# A minibinder on the helices and sheet edge of a Ralstonia dehydrogenase

The surface we are looking at belongs to a short-chain dehydrogenase/reductase from Ralstonia. It offered our 88-residue minibinder a strand edge with backbone groups available for pairing, flanked by helices rich in leucine and alanine. All the structures and binding outcomes here came from computation, and none was measured.

The target sequence: MLGPDGYELTFALNHLAYFQLTTSLLDLIRNTPGARVVSTSSSMQARGKIQLPDIATSLEGSGPNAYAASKLANILFTKELQRRLAGTTAVANCFEPGMVRTQFGGFGSDQGFLLNIVYALAKPFTSTPEQGADSLVWLATSPEAASLQGQYVSKRRPVTPQKQALDAKLAEDLWVLSEKLCTRASGRD

The starting binder: MLKNFKLHSPDGGQPPVLVFVDDNTHVEIYGKIKDGRVIFTAIVIKENEEGEEKLLEVEESISVDSTVDELLRMTRKILEKIKETLAQ

The predicted pose of the binder on its target:
Amino acid sequence: MLGPDGYELTFALNHLAYFQLTTSLLDLIRNTPGARVVSTSSSMQARGKIQLPDIATSLEGSGPNAYAASKLANILFTKELQRRLAGTTAVANCFEPGMVRTQFGGFGSDQGFLLNIVYALAKPFTSTPEQGADSLVWLATSPEAASLQGQYVSKRRPVTPQKQALDAKLAEDLWVLSEKLCTRASGRD
Amino acid sequence: MLKNFKLHSPDGGQPPVLVFVDDNTHVEIYGKIKDGRVIFTAIVIKENEEGEEKLLEVEESISVDSTVDELLRMTRKILEKIKETLAQ
Repeated sequence: MLGPDGYELTFALNHLAYFQLTTSLLDLIRNTPGARVVSTSSSMQARGKIQLPDIATSLEGSGPNAYAASKLANILFTKELQRRLAGTTAVANCFEPGMVRTQFGGFGSDQGFLLNIVYALAKPFTSTPEQGADSLVWLATSPEAASLQGQYVSKRRPVTPQKQALDAKLAEDLWVLSEKLCTRASGRD
Repeated sequence: MLKNFKLHSPDGGQPPVLVFVDDNTHVEIYGKIKDGRVIFTAIVIKENEEGEEKLLEVEESISVDSTVDELLRMTRKILEKIKETLAQ
């Protein structure tokens, strides 16, 4: 569902809002020995597509496309954040929780009709909420994860995401665009 | 190291973005859409030997018809509360 300014709501929530919140804490993160940032992506990242500078075109069509793009963006964000944490002991990683049996997910619950149908059809083959959070807890707490940098994790293992997630220039360009959008909003106060 | 970590999701849904800010303190940030509203919840947790203490739990909402600028102004209000809490 597109918002009034042409940005798809799911993308704005899943990426821009969390980008603003996380990067606003960046100095604290840099100055905290052993700090960890863990972001939630999805296997739907594999279907995501981001084209810059006009990201609104990449989100055109339907809620599933925008959701997939937002989950690709979570990986791009994680990898660029890790690059910007160079020289510190802080690590940034992301994970995919699998198909979790919830009341239509944590982020974007009450989301569009199509995404709800996808969850309903997949429900018998899905994980419990505890299983879906396993990689998150592992990334947050385990000694093994203290040295993982910029990884996309599935079932406690780094796995290779789709091609665009590995595009460092796209990650940097998305970061710069996201900063610009956040700064624009700040300047109107 | 966090000894008693658990998620504090307000709806039991998908895990949030987590930001760990020292050995004992972390921030959980949740977003959802319900009844035409975008709802963000931030929780600041401090862990001790007996469990976890919520130093902050704040919720803000805005219409789904809002612009990105309006959304980011709302999330900034949440950020200010997080920073005040972490400075204590």

Each round mutated the best binder so far, which I'll call the baseline, and was judged against it.

## The first strand and its surroundings

We begin with the binder carrying V17N, which was predicted to outperform the starting design by a wide margin. In the binder's first strand, Val17 had rested against target Tyr18 and Ser39. Asn17 stayed against Tyr18, hydrogen-bonded to it, and paired its backbone with target Thr40. A small polar side chain probably suited this spot because it could engage the tyrosine as valine could not. This became the baseline.

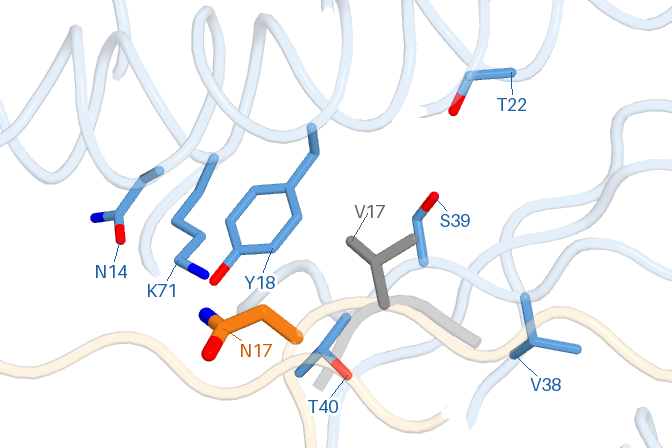
V17N near target Tyr18, Ser39 and Thr40, with the old side chain in gray, the new one in orange and target residues in blue. Each close-up shows one of several predicted models, with close polar atoms joined by dashes; the text follows the consensus of the predictions, so the two can differ.

In round two, the M1E/P16V/V21K variant's predicted grip was far looser than before. Glu1 lost methionine's contact with target Arg36. Val16 lay against target Tyr18, giving up proline's backbone hydrogen bond to Thr40 and its packing with Leu136. Lys21 lost valine's backbone pairing with target Arg36, and the binder shifted. Disrupted strand pairing is a plausible cause, though we cannot blame any one mutation.

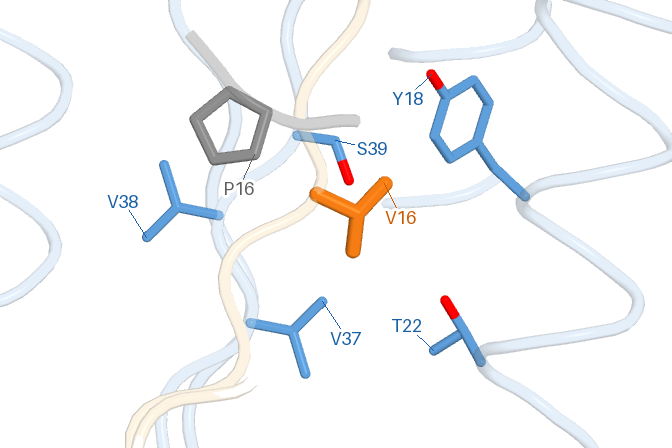
P16V near target Tyr18, Val38 and Ser39, with the old binder laid onto the new pose.

V19S/F20W/V68R, in round three, left the design a weaker binder in the prediction. Ser19 kept the backbone pairing with target Val38 but lost valine's contact with Leu136. Trp20 touched target Leu28 and Ile29, where phenylalanine had touched Ile29 and Ala35. On the binder's helix, Arg68 traded target Tyr7 and Ala12 for Leu16 and a salt bridge to Glu8, but sat near the like-charged Arg184. Lost packing or repulsion may have contributed.

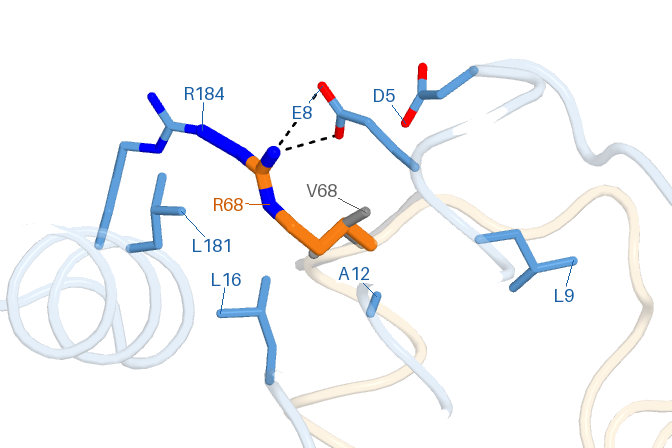
V68R among target Glu8, Ala12, Leu16 and Arg184.

Round four was D22F, and the predicted outcome was a gain of affinity. At the end of the binder's first strand, Asp22 had touched only target Thr32. Phe22 reached Leu28, Ile29 and Ala35 as well, while binder Phe20 gained target Thr22, Leu25 and Val37. This largely nonpolar patch presumably preferred a hydrophobic ring to a charge that is costly to bury. D22F was carried forward.

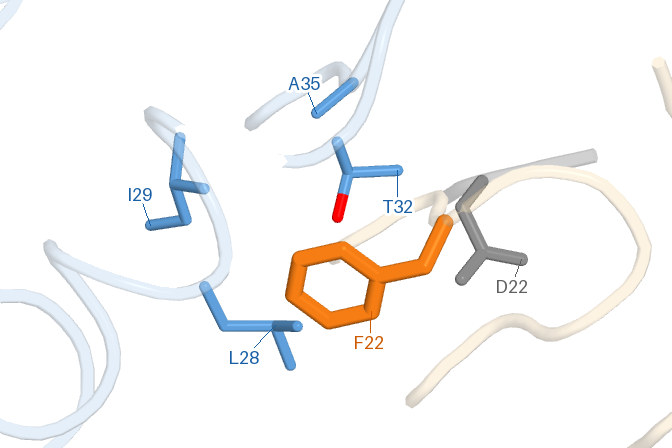
D22F beside target Leu28, Ile29, Thr32 and Ala35.

## The strand's end, the helix and the loops

Round five gave us the binder carrying F22M/R76Y/I82M, which roughly matched the baseline in predicted binding. Met22 retained target Leu28 and Thr32 but not Ile29 or Ala35. On the binder's helix, Tyr76 kept the backbone hydrogen bond to target Gln20 and lost Ser186, while Met82, like isoleucine, only grazed the target. Methionine may have covered enough of the nonpolar patch, but the baseline stayed.

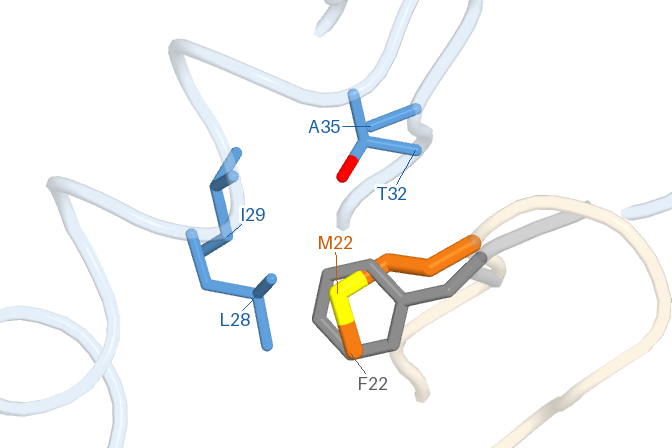
F22M beside target Leu28, Ile29, Thr32 and Ala35.

In round six, the R76E variant's modelled grip was about as tight as before. Binder Arg76 had made a backbone hydrogen bond to target Gln20 and leaned on Ser186. Glu76 instead formed a salt bridge with target Arg188. Such bridges compete with water when exposed, which may explain the even trade.

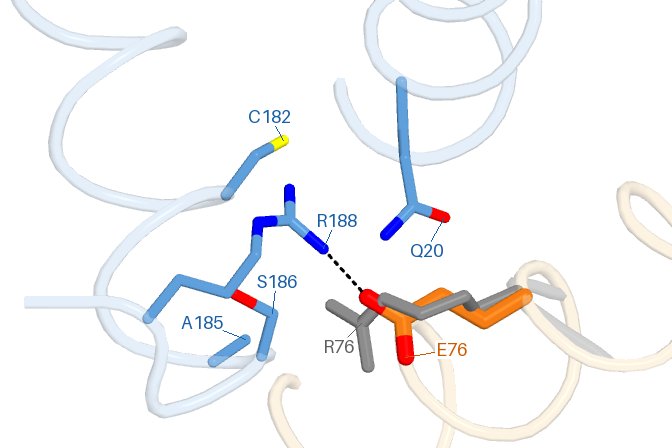
R76E near target Gln20, Ser186 and Arg188.

M1Q/F5H/P16N, in round seven, left what was computed to be an equally good binder. In the binder's opening loop, Gln1 lost methionine's faint contacts, and His5 lost phenylalanine's packing against target Val137, Ala140 and Thr141. Asn16 exchanged target Thr40 and Leu136 for a backbone hydrogen bond to Tyr18, which binder Asn17 released. New contacts from binder Gln14 and Pro15 around target Val100 may have compensated.

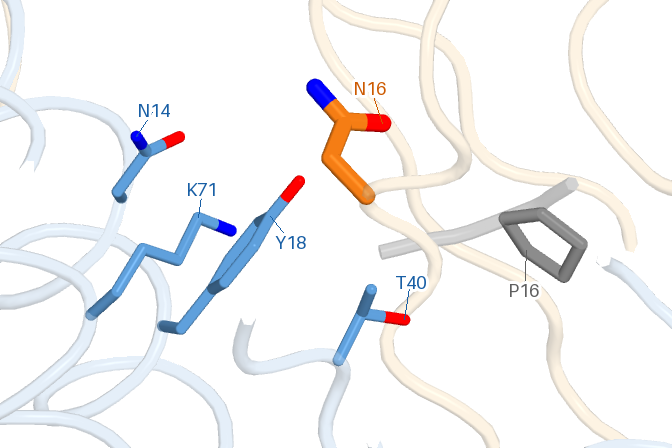
P16N near target Asn14, Tyr18 and Thr40, with the old binder laid onto the new pose.

For D65E, in round eight, the prediction was essentially no change in affinity. Asp65, in a binder loop, had only brushed target Pro4, and Glu65 found no lasting partner. There was apparently little here to gain or lose.

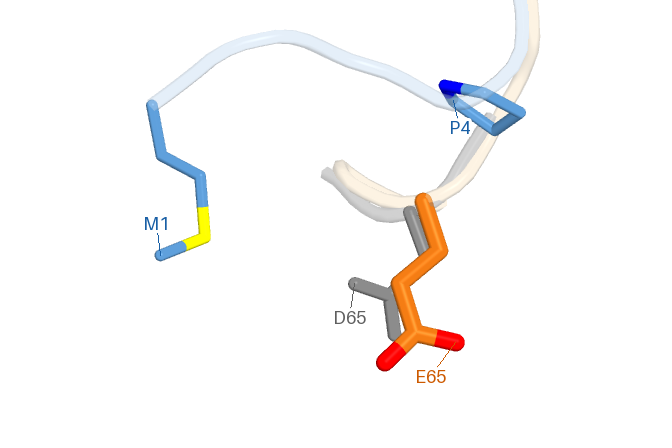
D65E near target Met1 and Pro4.

## The sheet and the helix beside it

In round nine, the binder carrying V19L/D23G/F40I outperformed the baseline in predicted binding. Leu19 preserved valine's backbone pairing with target Val38 and its contact with Leu136, and now also packed against Val38. Gly23, like aspartate, hardly reached target Thr32. In the binder's third strand, Ile40 kept target Leu13 but gave up phenylalanine's contacts with Tyr18 and Leu21. Leucine's longer reach is a tempting explanation, but no variant isolated it. All three mutations entered the baseline.

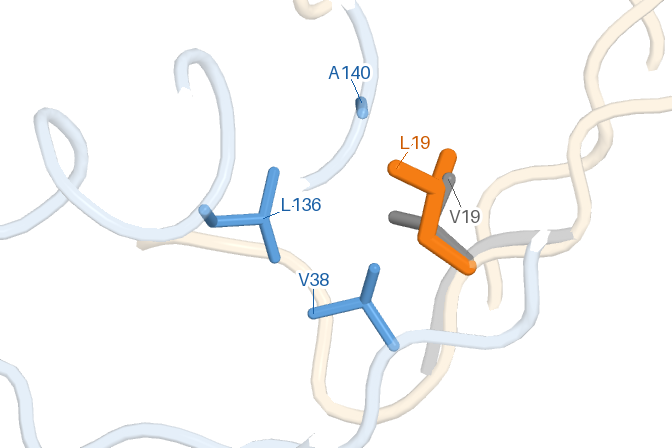
V19L among target Val38, Leu136 and Ala140.

The G31S/T75V/R76E variant of round ten had a predicted grip no tighter or looser than before. In the binder's second strand, Ser31 hydrogen-bonded to target Tyr18, as glycine's backbone had, and added contact with Leu13. Val75, similar in shape to threonine, sat against the same target Ala17, Gln20 and Leu21. Glu76 lost arginine's hydrogen bonds to target Gln20 and Ala185. These changes were either minor or offsetting.

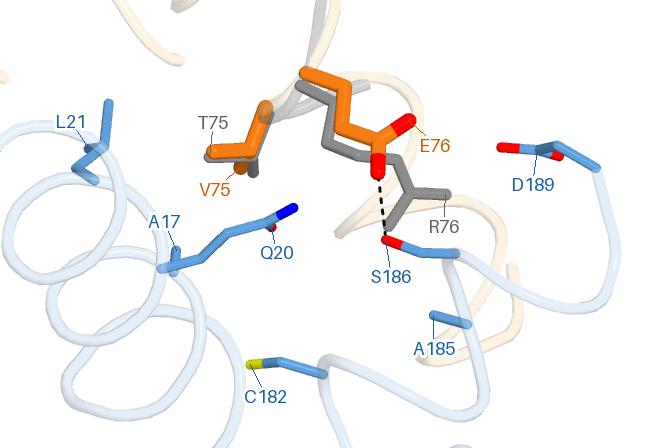
T75V/R76E near target Ala17, Gln20, Leu21 and Ser186.

R76Y alone, in round eleven, left the binder about equally good by prediction. Tyr76 lay against target Arg188, abandoning arginine's contacts with Gln20, Ala185 and Ser186. Those contacts, hydrogen bonds included, seemed easy to replace.

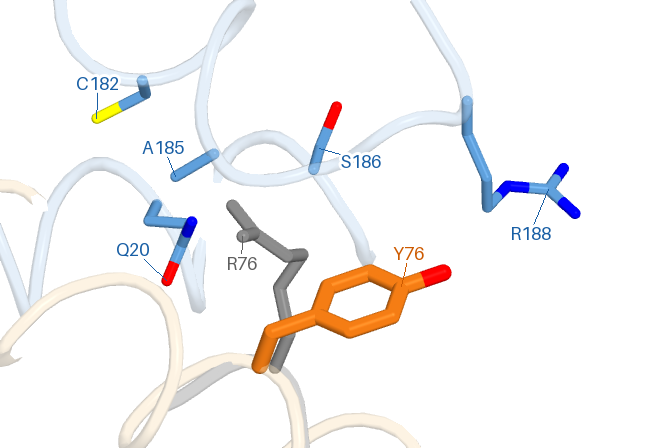
R76Y near target Gln20, Ala185, Ser186 and Arg188.

Round twelve brought F20I, with no appreciable change in computed affinity. Binder Phe20 had spanned target Thr22, Leu25, Ile29 and Val37, whereas Ile20 held only Ile29 and Val37. A smaller hydrophobic side chain was apparently sufficient at this point on the first strand.

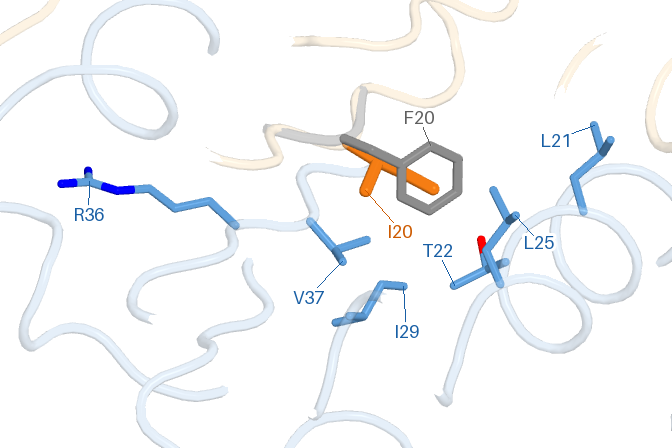
F20I among target Thr22, Leu25, Ile29 and Val37.

In round thirteen, the binder carrying R73K/R76E/K77E was predicted to bind about as well as the baseline. Lys73 lost arginine's glancing contact with target Ala185. Glu76 lost arginine's hydrogen bonds and only skimmed target Gln20 and Ser186, and binder position 77 had no steady partner before or after. This stretch of helix absorbed a considerable swing in charge, probably because it lay at the rim of the interface.

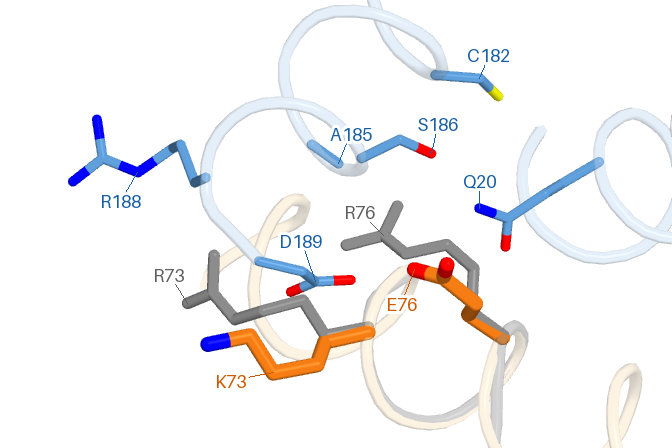
R73K/R76E near target Gln20, Ala185, Ser186 and Arg188.

The K32V variant's expected grip, in round fourteen, was much the same as before. At this position in the binder's second strand, lysine and valine both scarcely reached target Leu13, so the choice probably mattered little.

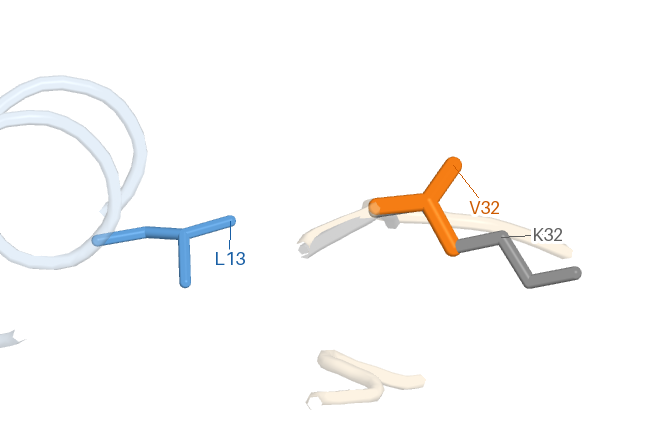
K32V near target Leu13.

## Along the first strand and the opening loop

F22L, in round fifteen, left a binder of about equal predicted strength. Leu22 kept phenylalanine's contacts with target Leu28, Ile29 and Thr32 and lost Ala35. Taken with the aspartate and methionine variants, this suggested that the patch needed nonpolar bulk but not necessarily a ring.

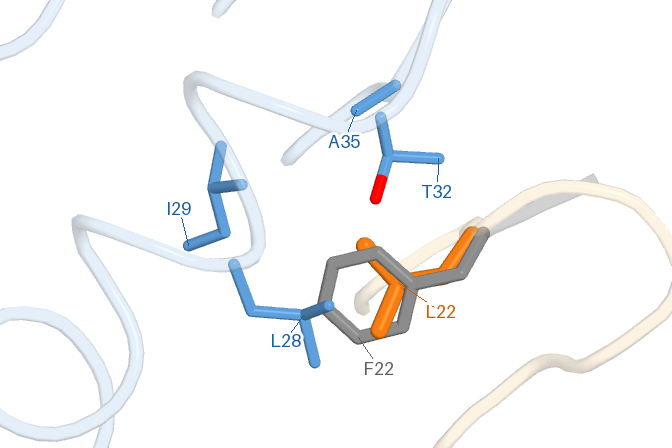
F22L beside target Leu28, Ile29, Thr32 and Ala35.

Round sixteen was P16W, and the prediction was a loss of affinity. Binder Trp16 packed against target Leu13, Asn14 and Tyr18 and hydrogen-bonded to Asn14 and the Leu13 backbone. However, proline's backbone hydrogen bond to target Thr40 and its contact with Leu136 disappeared, and binder Phe5 and Leu7 lost contacts as the loop rearranged. Asparagine had given up the same proline contacts without a net penalty, albeit alongside other mutations, so tryptophan's bulk may have been the trouble.

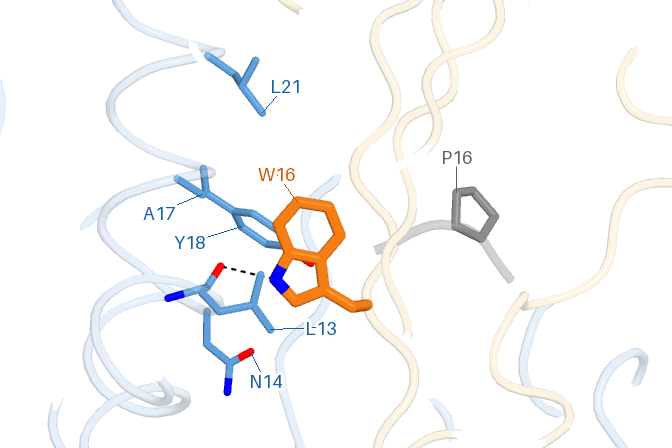
P16W near target Leu13, Asn14 and Tyr18, with the old binder laid onto the new pose.

In round seventeen, the binder carrying L2R/V21I/K32Y came out level with the baseline in modelled binding. Arg2 lost leucine's contact with target Thr141, and Tyr32, like lysine, only brushed target Leu13. Ile21 preserved valine's backbone pairing with target Arg36 and its packing against Arg36 and Ala140, as we might expect of another branched hydrophobic residue.

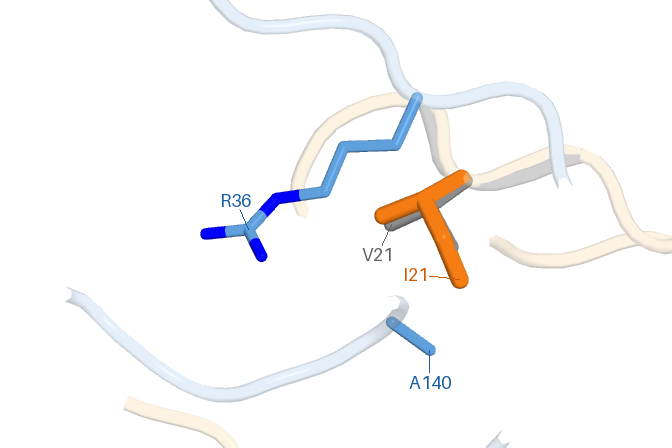
V21I beside target Arg36 and Ala140.

## The interface as a whole

The best design overall was the baseline from round nine, V17N/V19L/D22F/D23G/F40I. It was predicted to bind far better than the start, and its interface was modelled with confidence.

Its sequence: MLKNFKLHSPDGGQPPNLLFVFGNTHVEIYGKIKDGRVIITAIVIKENEEGEEKLLEVEESISVDSTVDELLRMTRKILEKIKETLAQ

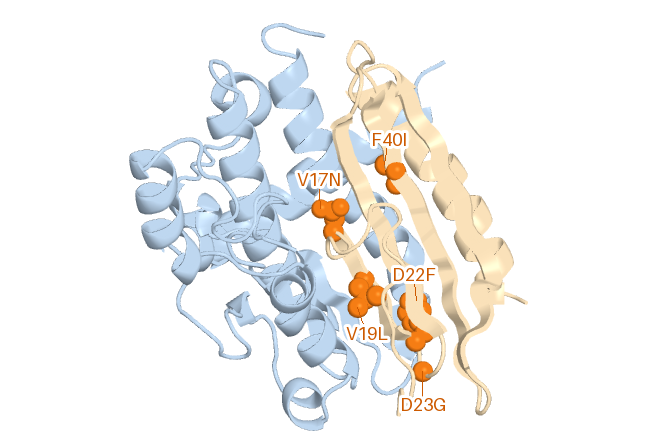
The final complex, with the target in pale blue, the binder in pale orange and side chains that differ from the start as orange spheres.

So what does this target want? The predictions favored a binder strand whose positions 17, 19 and 21 paired with the backbone of target Thr40, Val38 and Arg36. On that strand they favored asparagine at 17, hydrogen-bonded to target Tyr18, and hydrophobic side chains beyond it: leucine at 19, phenylalanine or isoleucine at 20, valine or isoleucine at 21, and phenylalanine or leucine at 22. The binder's helix supplied further nonpolar packing through Val68, Leu71, Leu72 and Leu79, while binder positions 32, 65, 73, 76 and 77 accepted substitutions without benefit.

The predictions disfavored aspartate at binder position 22 and tryptophan at 16. Less certainly, since these came in combinations, they argued against valine at 16, serine at 19, lysine at 21 and arginine at 68. Above all, they favored keeping the strand paired and its side chains matched to the surface beneath them.